# Side-chain swaps in a minibinder against a bacterial UPF0033 protein

A cysteine, followed directly by a proline, marks a loop in the binding site of this bacterial UPF0033 domain-containing protein. The site is otherwise largely helical, mixing nonpolar side chains with charged ones. The binder is a helical minibinder of 63 residues.

Target sequence: MRLTAEPAQTICDDTGQTYVVDAHLDVRGLICPAPALESLKATMALRPGQVLEIVGDWVESKFEVPAAILRPGFSILAILEDEESDLWKIYVRRDH

Starting binder: SREERIKIAFARFTDYLIEDLENGVEIDDEALDILLDMAEDDPSLGALRDAIRNYRIARRRRQ

Here is the predicted structure of the unmutated complex.
Amino acid sequence: MRLTAEPAQTICDDTGQTYVVDAHLDVRGLICPAPALESLKATMALRPGQVLEIVGDWVESKFEVPAAILRPGFSILAILEDEESDLWKIYVRRDH
Amino acid sequence: SREERIKIAFARFTDYLIEDLENGVEIDDEALDILLDMAEDDPSLGALRDAIRNYRIARRRRQ
């Protein structure tokens, strides 16, 4: 038996809770409404309880992605911005 | 407020989406089904539902 695994990507929210990131979506270079639409599609492709990392670079989409995700009742676990780049990262969970 | 920003952002998303649908921008059926499910039983999203229906009718007629 061999157990060799790269550590799964995890994130920690402001309450100290950790989550394993199950999937990744890159929406850099896309403009509204595509980032939010692709985010909904990718979230719906998860199993309930799974976590998606979304990476983007369009300022308006940083707000529109969460707005679209929240409507079906999914969760926004974290929103991170890198001051050295124009990138943002949004972590969502498919709750149902 | 945060709640108001969320409402404004969602309205912007749906406005852009309706414009794309009316202009014939390609949107796949998986995305359209998700949007219809999201809009189910929401009277405020009637314009979005109508835009999706009209888009699918127009697309079918082009085939």

Every structure and binding outcome here is predicted by computation, and none has been measured.

At the start, the binder's first helix runs from the target's Cys32 and Pro33 to the stretch between Phe63 and Arg71. Its second helix lies against the target's Leu37, Leu40, Lys41 and Met44. The binder's Asp28 and Asp42, both in loops, form salt bridges with the target's Lys41 and Arg71, respectively. Each mutant is made from the best design so far, the incumbent, and compared with it.

## I52V

Ile52, in the binder's third helix, has no steady contact with the target. Swapping it for valine trims one carbon, and the mutant outperforms the starting design in silico, becoming the incumbent.

Val52 also stays clear of the target, although the binder's Met38 now touches the target's Leu40. Any benefit is presumably indirect, perhaps through the way the binder's helices settle together.

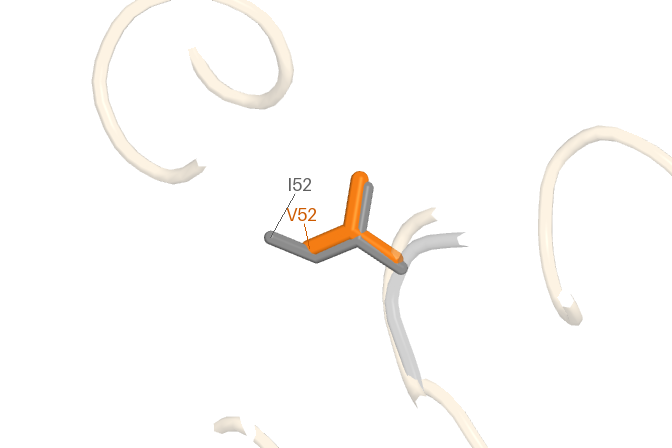
I52V, with the old side chain in gray and the new in orange; target residues, blue in these close-ups, are too distant to appear. Throughout, dashed lines are the polar contacts of just the one model drawn; only those that persist from model to model count as bonds in the text.

## A31I

Ala31, in the binder's second helix, rests against the target's Leu37 and Lys41. With isoleucine here, the mutant is predicted to bind much more weakly and is set aside.

Ile31 keeps Lys41 but loses Leu37, which meets the binder's Phe13 and Leu17 instead. The first helix also gives up contacts with the target's Glu64, Ala68 and Leu70. A branched side chain probably cannot fit the alanine's space without shifting the whole binder.

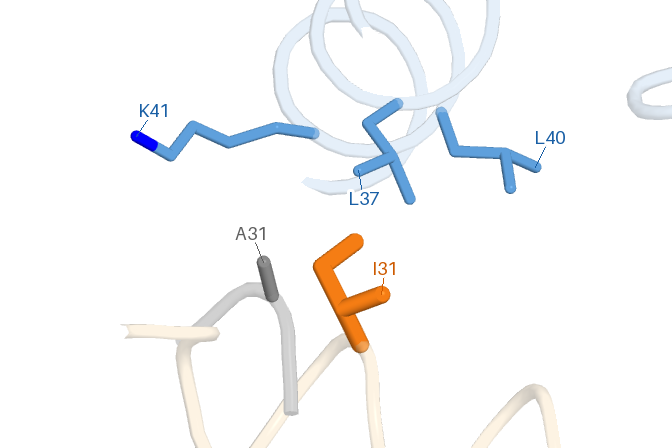
A31I beside the target's Leu37, Leu40 and Lys41.

## F10Q

Phe10, in the binder's first helix, covers the target's Ala67, Ala68 and Arg71. When glutamine replaces it, predicted affinity decreases, so the phenylalanine stays.

Gln10 reaches only Ala67, and other contacts along the helix rearrange. A flat ring can lie over alanine methyl groups and along an arginine side chain, and a narrow, polar amide likely covers that surface poorly.

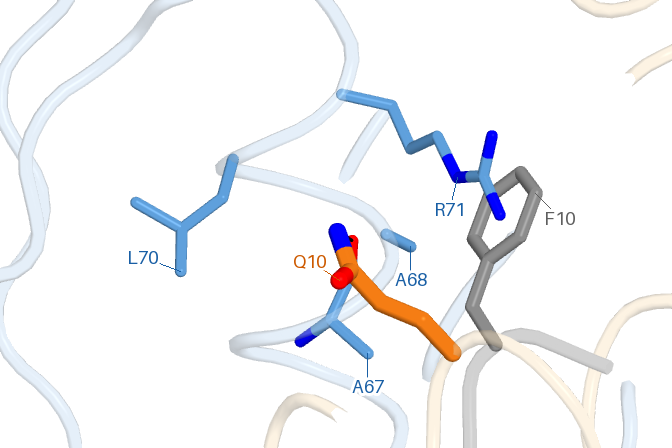
F10Q with the target's Ala67, Ala68, Leu70 and Arg71.

## I6L and A31I

The binder's Ile6, early in the first helix, touches the target's Ala67 and Leu70, while Ala31 meets the target's Leu37 and Lys41. Changing them to leucine and isoleucine, respectively, is computed to be highly unfavorable, and the incumbent stands.

Leu6 retains only Ala67. Ile31 trades Leu37 for the target's Leu40, and the binder's Leu35 loses Leu37 too. Since A31I alone carries a large predicted penalty, this mutant says little about leucine at position 6.

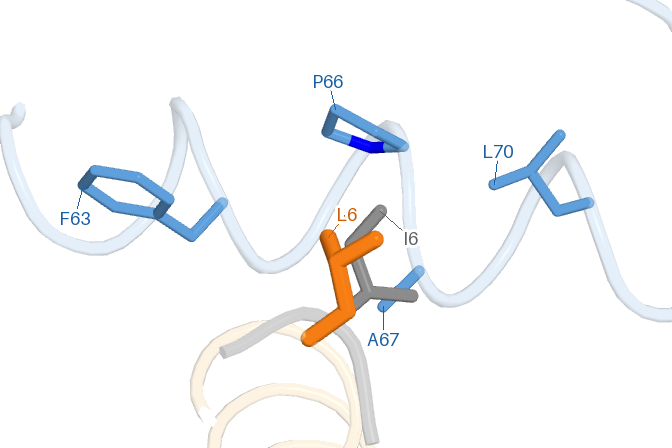
I6L near the target's Phe63, Pro66, Ala67 and Leu70.

## D28I

Asp28, in the loop before the binder's second helix, pairs its negative charge with the target's Lys41. An isoleucine swap is predicted to diminish binding sharply and is dropped.

The mutant cannot be placed on the target with confidence. Isoleucine cannot form the salt bridge, a likely cause, though it may also suit the loop's backbone poorly.

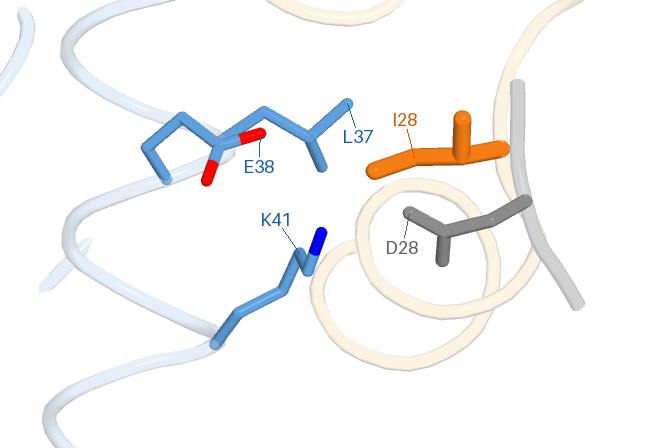
D28I laid onto the incumbent's pose, near the target's Leu37, Glu38 and Lys41.

## F13E and Y16L

In the binder's first helix, Phe13 nestles among the target's Pro33, Ala36, Leu40 and Ala68. Tyr16 touches the target's Cys32, Pro33 and Glu64 and hydrogen-bonds to Glu60. The mutant with glutamate at 13 and leucine at 16 underperforms badly in silico, and neither swap is kept.

No reliable binding geometry emerges. Burying a charge in a nonpolar pocket is usually costly, which makes Glu13 the stronger suspect, but the two effects are not separated.

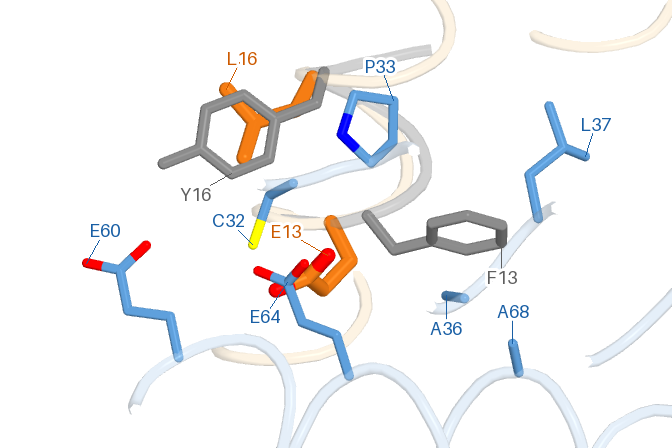
F13E and Y16L superimposed on the incumbent's pose, with target residues including Cys32, Pro33, Ala36, Glu60, Glu64 and Ala68.

## F10T and F13W

The binder's Phe10 lies over the target's Ala67, Ala68 and Arg71, a helical turn from Phe13 in its nonpolar pocket. With threonine at 10 and the larger tryptophan at 13, predicted affinity decreases steeply. Both phenylalanines remain.

Thr10 only grazes Ala67 and Arg71. Trp13 meets the target's Ala36, Glu64 and Ala68 but loses Pro33 and Leu40. Threonine seems too short and tryptophan may sit poorly in the pocket, so either could contribute.

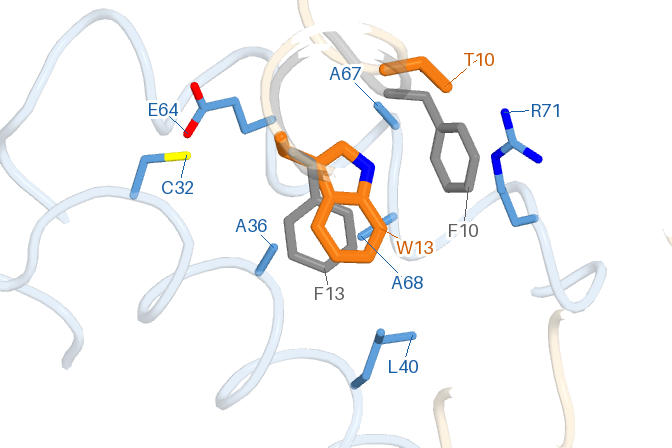
F10T and F13W, with target residues including Ala36, Leu40, Glu64, Ala67, Ala68 and Arg71.

## I6A and A31F

This mutant shrinks the binder's Ile6, which contacts the target's Ala67 and Leu70, to alanine. It also enlarges Ala31, against the target's Leu37 and Lys41, to phenylalanine. The result is predicted to bind far more weakly and is not carried forward.

Its placement on the target is uncertain. A ring at 31 would fit the crowding inferred from A31I, but lost packing at position 6 may also matter.

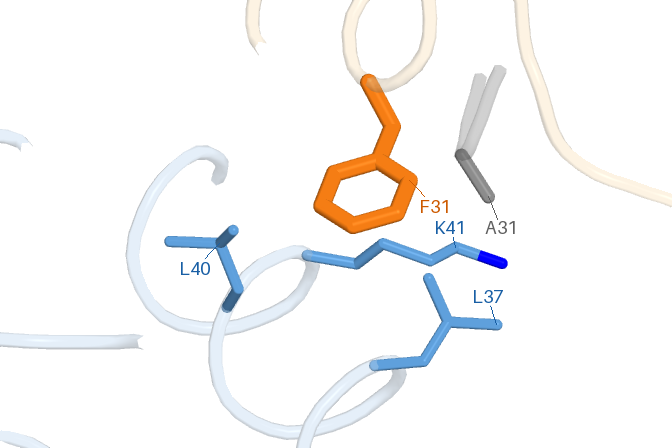
A31F beside the target's Leu37, Leu40 and Lys41.

## A9L and L45P

Ala9, in the binder's first helix, contacts the target's Phe63 and Glu64, while Leu45, in a binder loop, just brushes the target's Arg71. Leucine at 9 together with proline at 45 is computed to be strongly unfavorable, leaving the incumbent in place.

The prediction settles on no trustworthy complex. Proline restricts the backbone and could distort the loop, or leucine's shape could fit poorly at 9. The pair cannot tell us which.

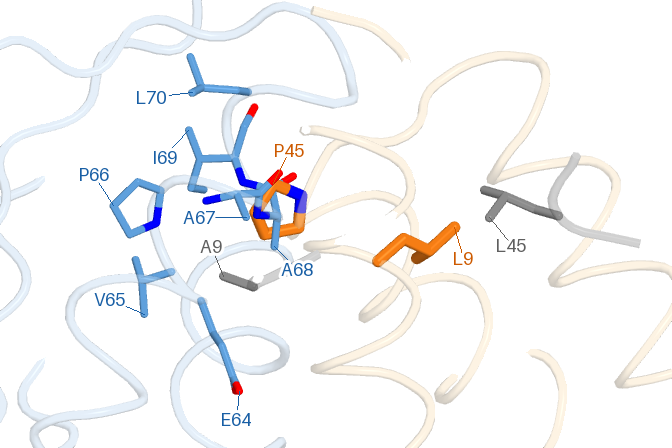
A9L and L45P overlaid on the incumbent's pose, with the target's Glu64 through Leu70.

## T14V and M38L

Thr14, in the binder's first helix, makes no lasting contact with the target. Met38, in the second, touches the target's Leu40 and Arg71. Swapping them for valine and leucine, respectively, is predicted to boost binding, and both swaps enter the incumbent.

Val14 remains off the interface. Leu38 keeps Arg71 and exchanges Leu40 for the target's Pro72, while the binder's Phe13 picks up the target's Leu37. Leucine's shape may suit this spot, or valine may improve the binder's own packing; neither can be credited alone.

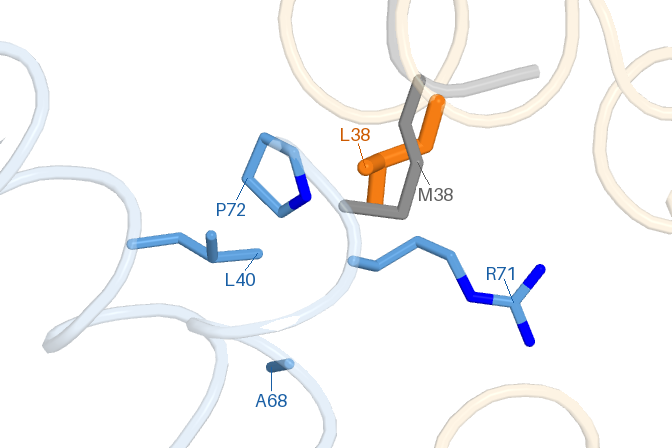
M38L among the target's Leu40, Ala68, Arg71 and Pro72.

## Y16H and D28E

In this incumbent, the binder's Tyr16 lies against the target's Cys32, Pro33 and Glu64, and Asp28 bridges to the target's Lys41. With histidine at 16 and glutamate at 28, predicted affinity is essentially unchanged, so neither is adopted.

His16 keeps Cys32 and Pro33 and hydrogen-bonds to Glu64. Glu28 preserves the salt bridge and also leans on Lys41. Set beside D28I, this suggests that charge matters more than length at 28, although the paired swaps could offset each other.

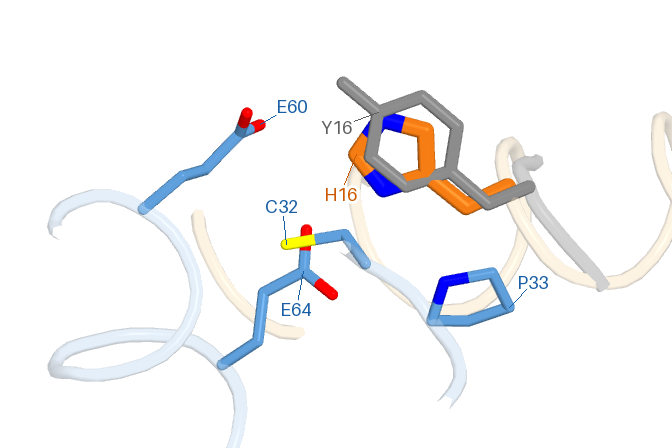
Y16H with the target's Cys32, Pro33, Glu60 and Glu64.

## Y16N

Here the binder's Tyr16, in contact with the target's Cys32, Pro33 and Glu64, becomes the smaller asparagine. The mutant performs on a par with the incumbent in silico, and tyrosine is retained.

Asn16 touches only Pro33. The ring's other contacts apparently add little, a reminder that a residue can touch the target extensively without being essential.

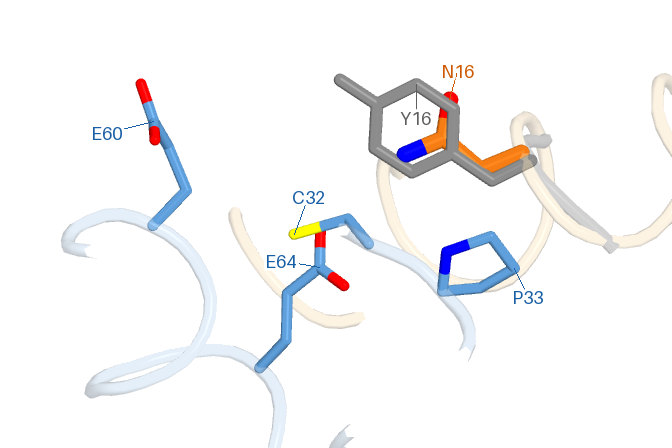
Y16N near the target's Cys32, Pro33, Glu60 and Glu64.

## R12K

Arg12, in the binder's first helix, starts out salt-bridged to the target's Glu64 but by now only skims it. A lysine swap is computed to be about neutral and is not taken up.

Lys12 forms a salt bridge with the target's Glu60. Such surface pairs often yield little because both charges already interact well with water, which may be the case here.

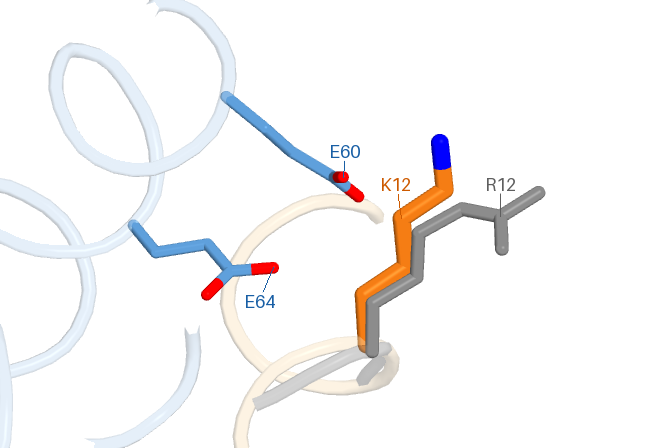
R12K with the target's Glu60 and Glu64.

## F10L and L35A

The binder's Phe10 spans the target's Ala67, Ala68 and Arg71, and Leu35, in the second helix, meets the target's Leu37. Reducing them to leucine and alanine, respectively, gives a mutant that underperforms by a wide margin in silico and is discarded.

No dependable docked structure is found. Both helices give up nonpolar surface at once, a plausible cause that cannot be assigned to either swap alone.

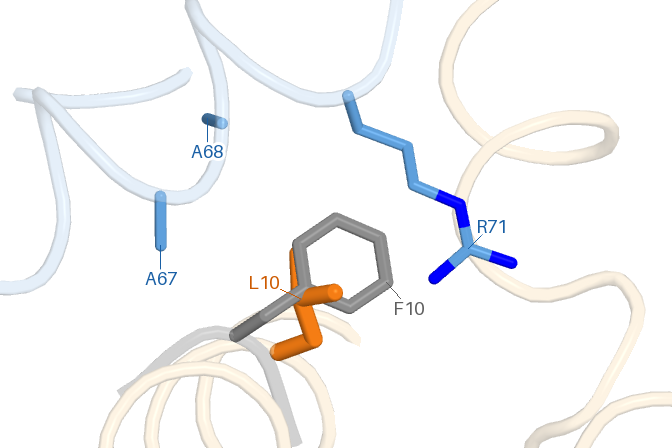
F10L by the target's Ala67, Ala68 and Arg71.

## A9I

The binder's Ala9 offers just a methyl group to the target's Phe63 and Glu64. With isoleucine in its place, the mutant is predicted to bind more tightly and becomes the incumbent.

Ile9 keeps both partners and reaches the target's Ala67, while the binder's Tyr16 gains contact with the target's Glu60. The extra carbons probably fill space that alanine leaves open. Bulk at 9 is therefore not enough to explain the A9L and L45P result, which may reflect the proline or leucine's different branching.

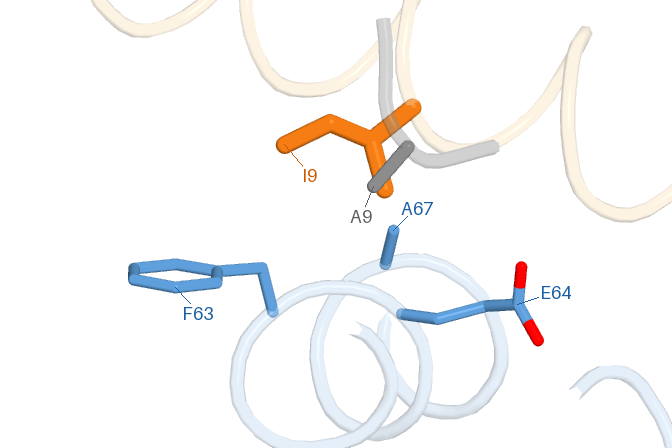
A9I against the target's Phe63, Glu64 and Ala67.

## L38I

Leu38, in the binder's second helix, now rests on the target's Arg71. Changing it to its isomer isoleucine is predicted to diminish binding greatly, so leucine stays.

Ile38 touches the target's Leu40 and Pro72 but not Arg71, and the binder's Tyr16 loses the target's Glu60. Methionine and leucine both reach Arg71, and neither branches next to the backbone. Isoleucine does, which may steer it away from the arginine and suit the helix less well.

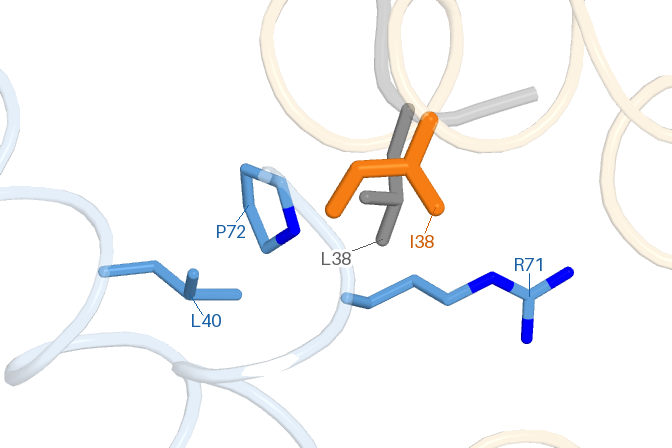
L38I with the target's Leu40, Arg71 and Pro72.

## The resulting design

The best design overall carries A9I, T14V, M38L and I52V. It far outperforms the starting binder in silico, and its interface is predicted with confidence.

Final binder: SREERIKIIFARFVDYLIEDLENGVEIDDEALDILLDLAEDDPSLGALRDAVRNYRIARRRRQ

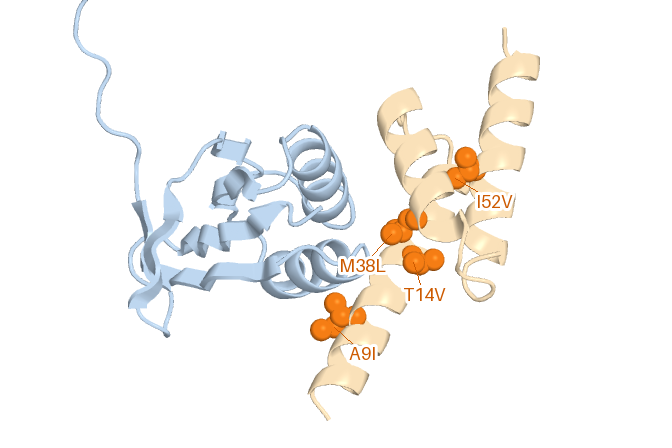
The final complex, with the target in pale blue, the binder in pale orange and the changed side chains as orange spheres.

## What this target wants from a binder

The predictions favor a nonpolar face on the binder's first helix: isoleucine at 9 against the target's Phe63, Glu64 and Ala67, phenylalanine at 10 over Ala67, Ala68 and Arg71, and phenylalanine at 13 between Pro33, Ala36, Leu40 and Ala68. Single swaps support positions 9 and 10. The case for Phe13, as for the binder's Ile6 and Leu35, rests on contacts and double mutants.

On the second helix, they favor a small residue at 31 beside the target's Leu37 and Lys41, and leucine at 38 against the target's Arg71. An acidic residue at binder position 28 supplies a partner for Lys41. The binder's Ile34 and Asp42 also keep their contacts, but are untested. Positions 12 and 16 tolerate the polar alternatives tried.

The predictions argue against bulk at 31, isoleucine at 38, loss of the charge at 28 and loss of the ring at 10. They also counsel caution with a charge or a larger ring at 13 and with proline at 45, each seen only alongside another swap.